Replacements in a minibinder against an ArsR/SmtB family transcription factor

The starting design was a 66-residue minibinder that laid two helices across a largely hydrophobic, helical surface of its target, an ArsR/SmtB family transcription factor from an unclassified Paraburkholderia (possibly just one domain of the protein).

Target: MRTQFAESIPVEWDRFANVFSAMGDSYRQRIMLFFEPGERLTIKQIVDWLPLSRTATIHHIRVLQGAGLLDAKKEGRDVYLTANKSLLIDALDTTARYAEEVL

Starting design: MKTLSRRELRLLPLFKFLPFAFSFLPSIFSSSEDSGDASKISEEEREMIRRSIEIMREIEKMLREN

The binder's first helix ran from target L33 past F20 to W13, while its second followed the target's C-terminal stretch from L88 to L103. All complexes described here were modeled, and the binding outcomes are predictions drawn from those models, not measurements. Each candidate was made from the incumbent, the best design up to that point, and compared with it.

F20K left predicted binding unchanged and was not kept. Neither phenylalanine nor lysine at this position in the binder's first helix held a lasting contact with the target, which probably explains why so different a side chain was tolerated.

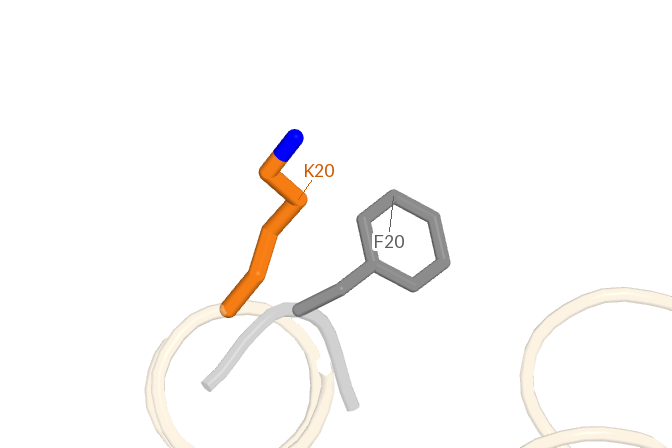
Binder replacement F20K, with the old side chain in gray and the new one in orange; target residues, blue in the close-ups, are too distant to appear here. Each close-up shows one of several predicted models, with close polar atoms joined by dashes; some don't hold up in repeat predictions, and the text doesn't count them.

E8K+E60A was predicted to bind more tightly and became the incumbent. In the first helix, binder E8 had sat near the like-charged target E36. K8 formed a salt bridge with it and a hydrogen bond to the backbone of target L33. In the second helix, A60 kept contact with target L92 while removing an acid from beside target D93, although binder R57 lost its salt bridge to D93. Both replacements plausibly relieved charge repulsion, but their contributions could not be separated.

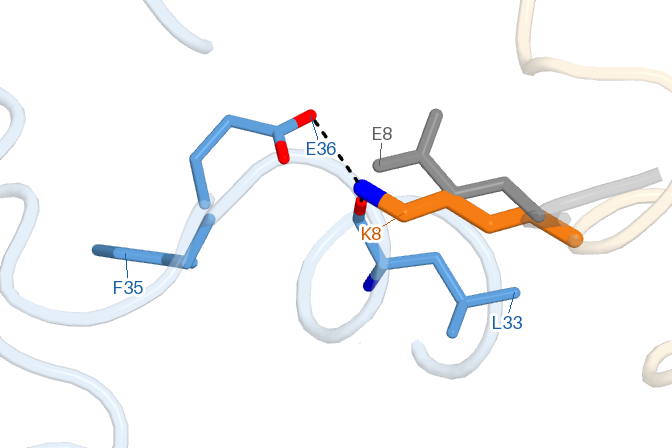
E8K with target L33, F35 and E36.

E33G made no appreciable difference to predicted affinity and was dropped. This first-helix position did not engage the target with either residue, and the contacts that shifted elsewhere brought no net benefit.

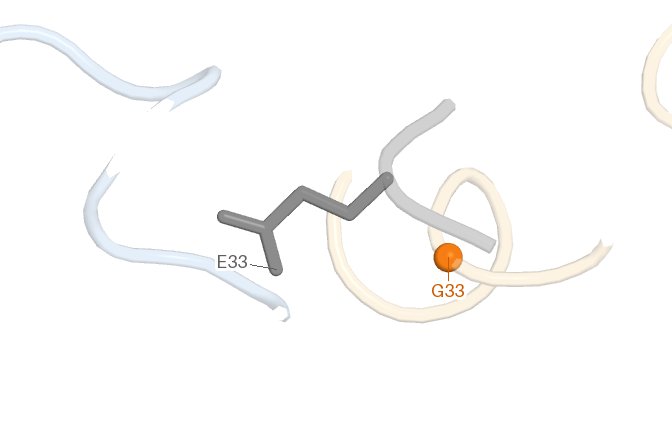
E33G, with the old binder overlaid on the new pose and no target residue near enough to draw.

With L4F, predicted binding stayed about the same, so the leucine remained. Both side chains, in the binder's N-terminal loop, rested against target R30, L33 and F34. The ring found no new partner, and binder M1 and L12 lost contact with target R30.

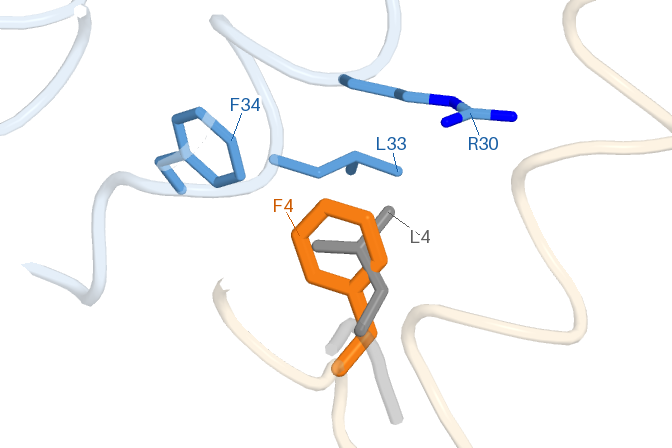
L4F with target R30, L33 and F34.

A60W was predicted to bind much more weakly and was discarded. Where alanine had touched only target L92, tryptophan also reached I89 and D93, yet the salt bridge from binder R64 to target D93 disappeared. The bulky ring probably crowded a place where the helices lay close together.

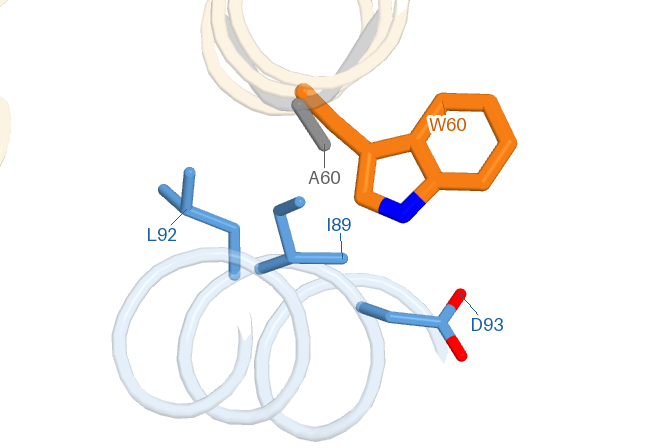
A60W with target I89, L92 and D93.

K8E+R50Y was a poorer predicted binder than the incumbent. Restoring glutamate at binder position 8 removed the salt bridge to target E36 and the hydrogen bond to the L33 backbone, and binder K2 lost its backbone hydrogen bond with target W49. Y50, in the second helix, lay against target L103 as arginine had. The charge reversal was the more obvious suspect, though it was not tested alone.

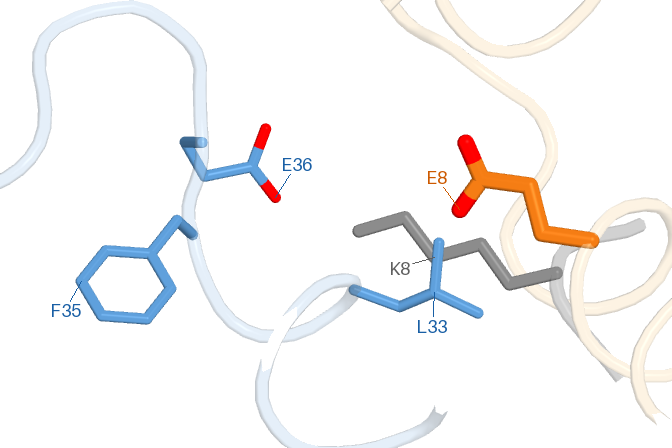
K8E with target L33, F35 and E36.

S32I increased predicted affinity and was carried forward. Serine, late in the binder's first helix, had only grazed target V102, whereas isoleucine settled against both V102 and F5. A branched hydrocarbon probably suited these nonpolar neighbors better than a small hydroxyl group, extending the hydrophobic interface at its edge.

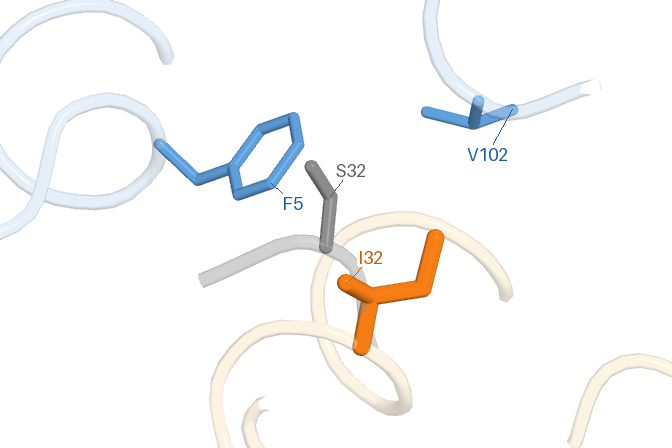
S32I with target F5 and V102, the old binder overlaid on the new pose.

F15T reduced predicted binding, and the phenylalanine stayed. From the binder's first helix, its ring had contacted target M23, Q29, L33 and L88. Threonine reached only Q29, and its new hydrogen bonds to that residue apparently could not make up for the lost hydrophobic packing.

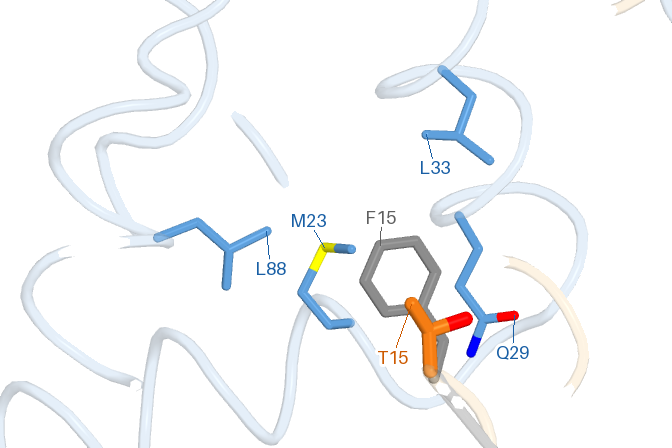
F15T with target M23, Q29, L33 and L88.

L4Y+L18W was predicted to bind more weakly and was set aside. Binder Y4 kept contact with target F34 but lost L33. In the first helix, L18 had leaned on target L92, while W18 also met F20, M23 and L88 and hydrogen-bonded to the backbone of F20 and M23. Binder F15 lost target L88, suggesting that tryptophan competed with it for space, but either replacement could have caused the decline.

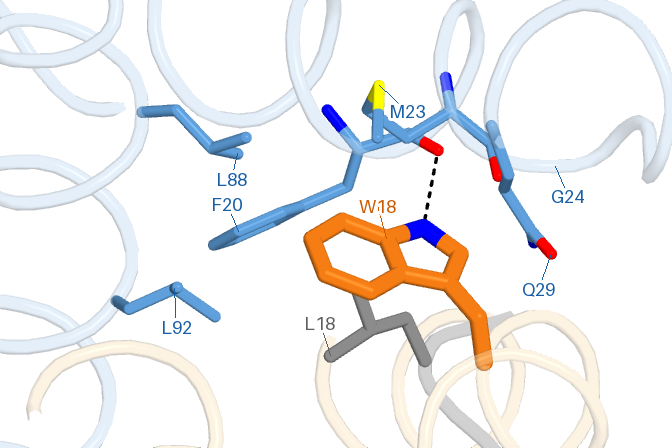
L18W with target F20, M23, G24, Q29, L88 and L92.

For R46W, predicted affinity decreased, and the incumbent stood. The arginine, in the binder's second helix, had touched target L103 and donated a hydrogen bond to the backbone of V102. Tryptophan lay against both residues but made no such bond. A flexible polar donor seemed more useful at the target's C-terminus than extra nonpolar surface.

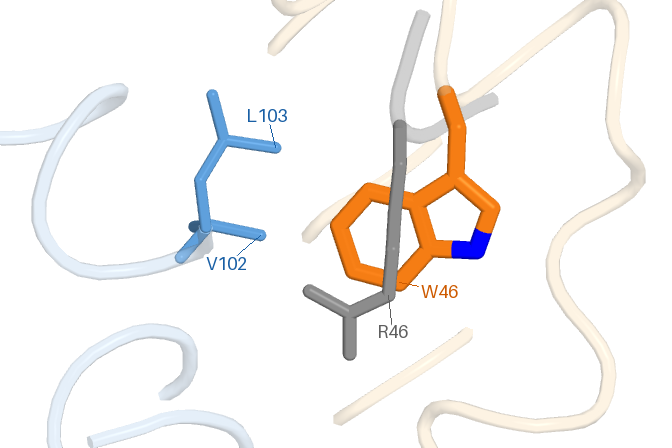
R46W with target V102 and L103.

I53L gave a poorer predicted binder and was not retained. Both isomers contacted target A96, A99 and E100 from the second helix, so the contacts at this position did not explain the result. Binder L25 did lose target A99, hinting that the different branching disturbed the fit nearby.

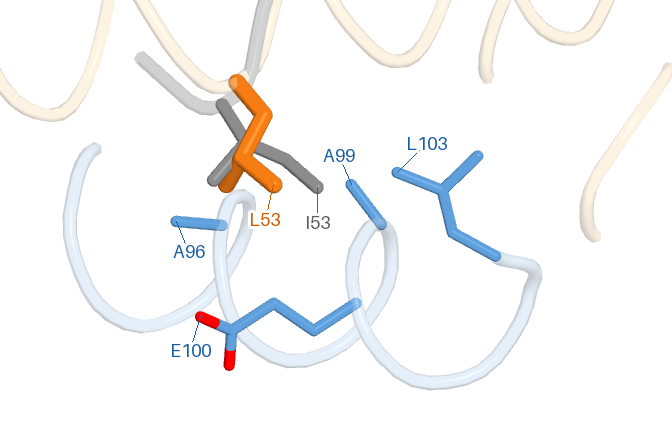
I53L with target A96, A99, E100 and L103.

P26V improved predicted binding and became the incumbent. Binder P26 had touched target W13, whereas valine had no persistent partner, and binder M56 lost target A96. The contacts therefore did not account for the gain. One possibility is that removing a proline, which lacks a backbone NH, let the first helix take a more favorable shape.

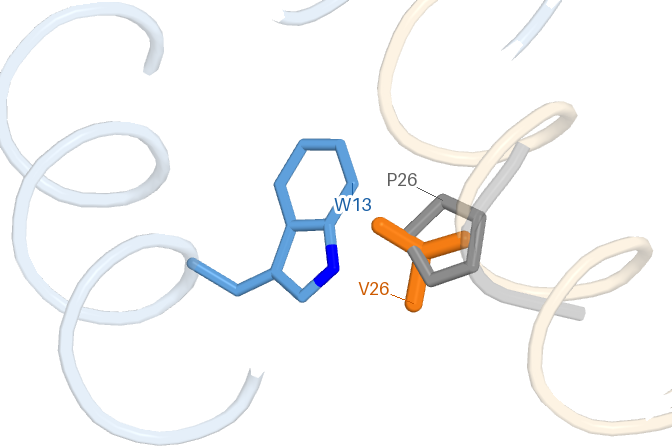
P26V with target W13.

S30A+A38T was predicted to bind about as tightly as the incumbent and was not adopted. Binder position 30, in the first helix, stayed out of regular contact, and T38, in the loop between the helices, merely brushed target V102 where alanine had had no partner.

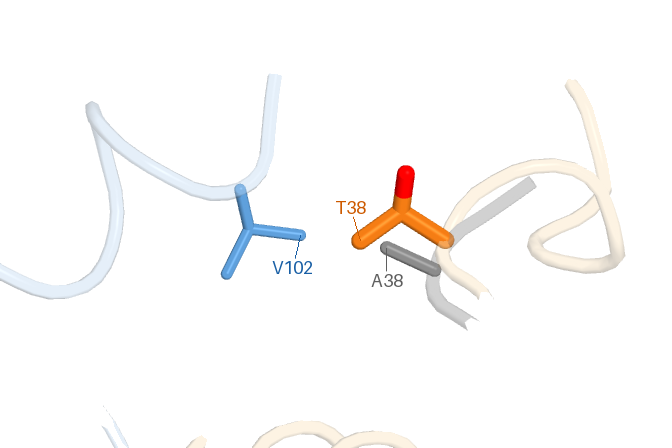
A38T with target V102.

S30A alone also left predicted binding unchanged, and the serine stayed. Neither residue held on to the target, so the binder's hydroxyl group here appeared dispensable.

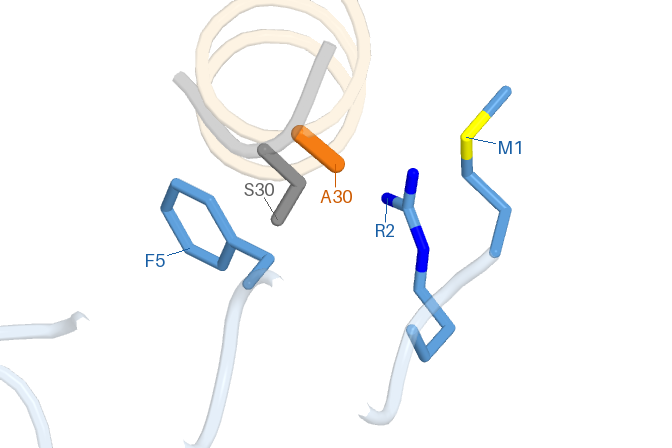
S30A with target M1, R2 and F5.

M1S had no clear effect on predicted affinity and was not kept. The binder's first residue gave up contacts with target R30 and P51 for a marginal one with W49, and binder K2 lost its backbone hydrogen bond to W49. These contacts at the tip of the chain seemed to contribute little.

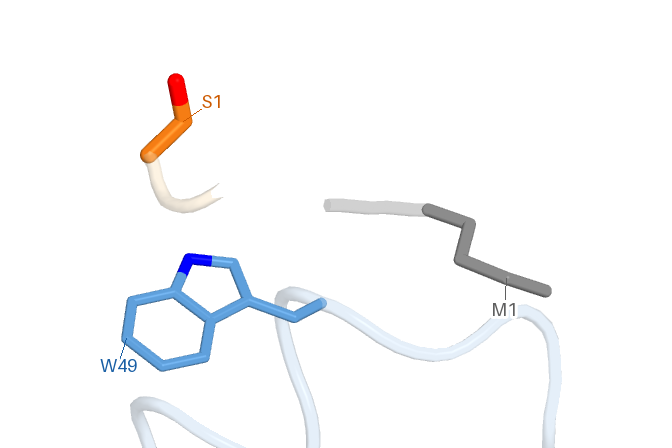
M1S with target W49, the old binder overlaid on the new pose.

M56F was neither a better nor a poorer predicted binder, so the methionine remained. In the binder's second helix, phenylalanine preserved the contacts with target L92 and T95 and added F20. This hydrophobic site evidently had room for a ring but did not reward it.

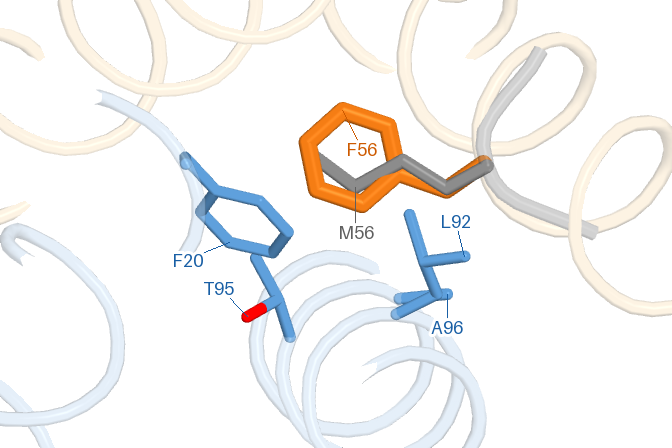
M56F with target F20, L92, T95 and A96.

With R6P, predicted binding was again unchanged, and the incumbent was retained. Binder position 6 had no stable target partner before or after. It lay near the start of the first helix, where proline is usually easier to accommodate than in the middle.

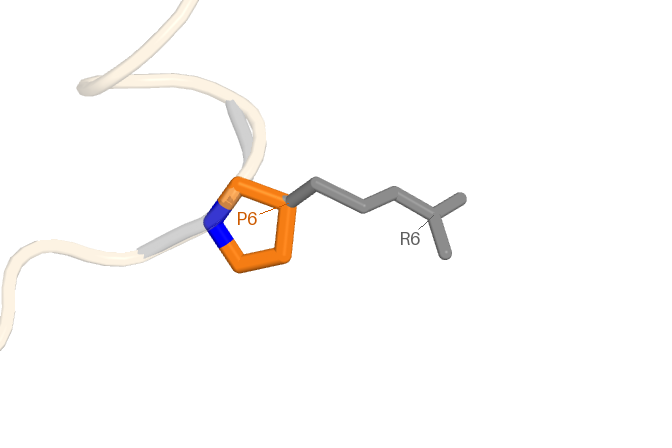
R6P, with no target residue near enough to draw.

F15Y+L63F decreased predicted affinity and was dropped. Binder Y15 touched and hydrogen-bonded to target Q29 but lost M23, L33 and L88. In the second helix, F63 kept the leucine's contacts with target L88 and I89 and added L33 and K85, while binder L11 lost L33. The losses at position 15 echoed those of F15T, although the larger residue at 63 may have shared responsibility.

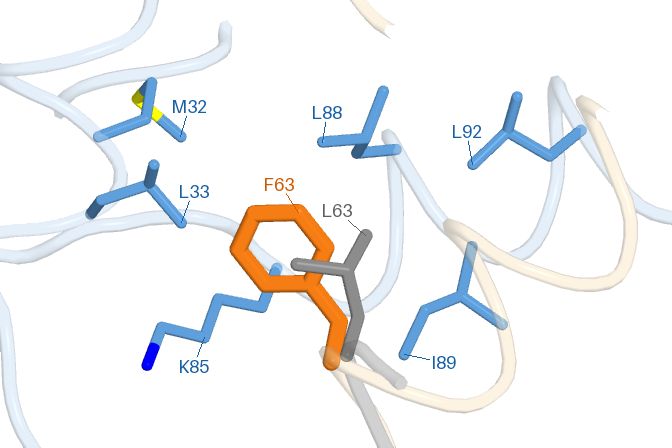
L63F with target M32, L33, K85, L88, I89 and L92.

The best design overall carried E8K+P26V+S32I+E60A. It was predicted to bind much more tightly than the starting design, and its interface was modeled with confidence.

Final design: MKTLSRRKLRLLPLFKFLPFAFSFLVSIFSSIEDSGDASKISEEEREMIRRSIEIMREIAKMLREN

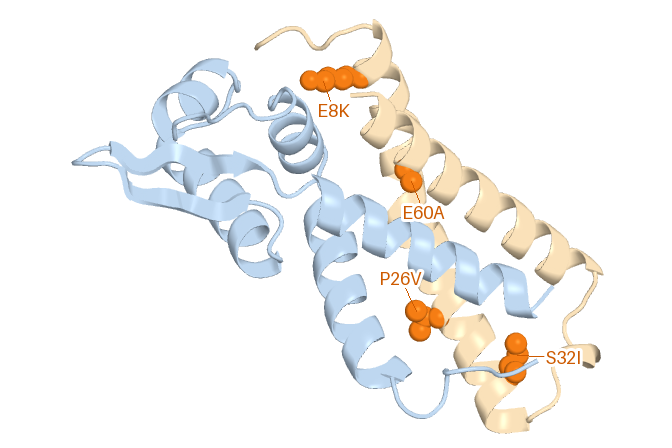
The final complex, with the target in pale blue, the binder in pale orange and the side chains that differ from the start as orange spheres.

Taken together, the predictions favored a long hydrophobic face of well-fitted side chains. On the binder's first helix, that meant phenylalanine at 15 against target M23, L33 and L88, and isoleucine at 32 by target V102, with valine preferred to proline at 26. Binder L18, F22 and F29 covered the target surface around F20, W13 and Y98, though F22 and F29 were never varied. On the second helix, the models favored isoleucine over leucine at 53, accepted methionine or phenylalanine at 56, and supported a small residue at 60 opposite target L92.

Around this core, the predictions favored a hydrogen-bond donor such as arginine at binder position 46 for the target V102 backbone and, on evidence from paired replacements only, lysine at 8 beside target E36 and no acid at 60 beside target D93. They argued against a polar substitute for binder F15 and against tryptophan at 46 or, above all, 60. The replacements tried at binder positions 1, 6, 20, 30, 33 and 38 mattered little, and extra contacts from a larger side chain did not by themselves bring tighter predicted binding.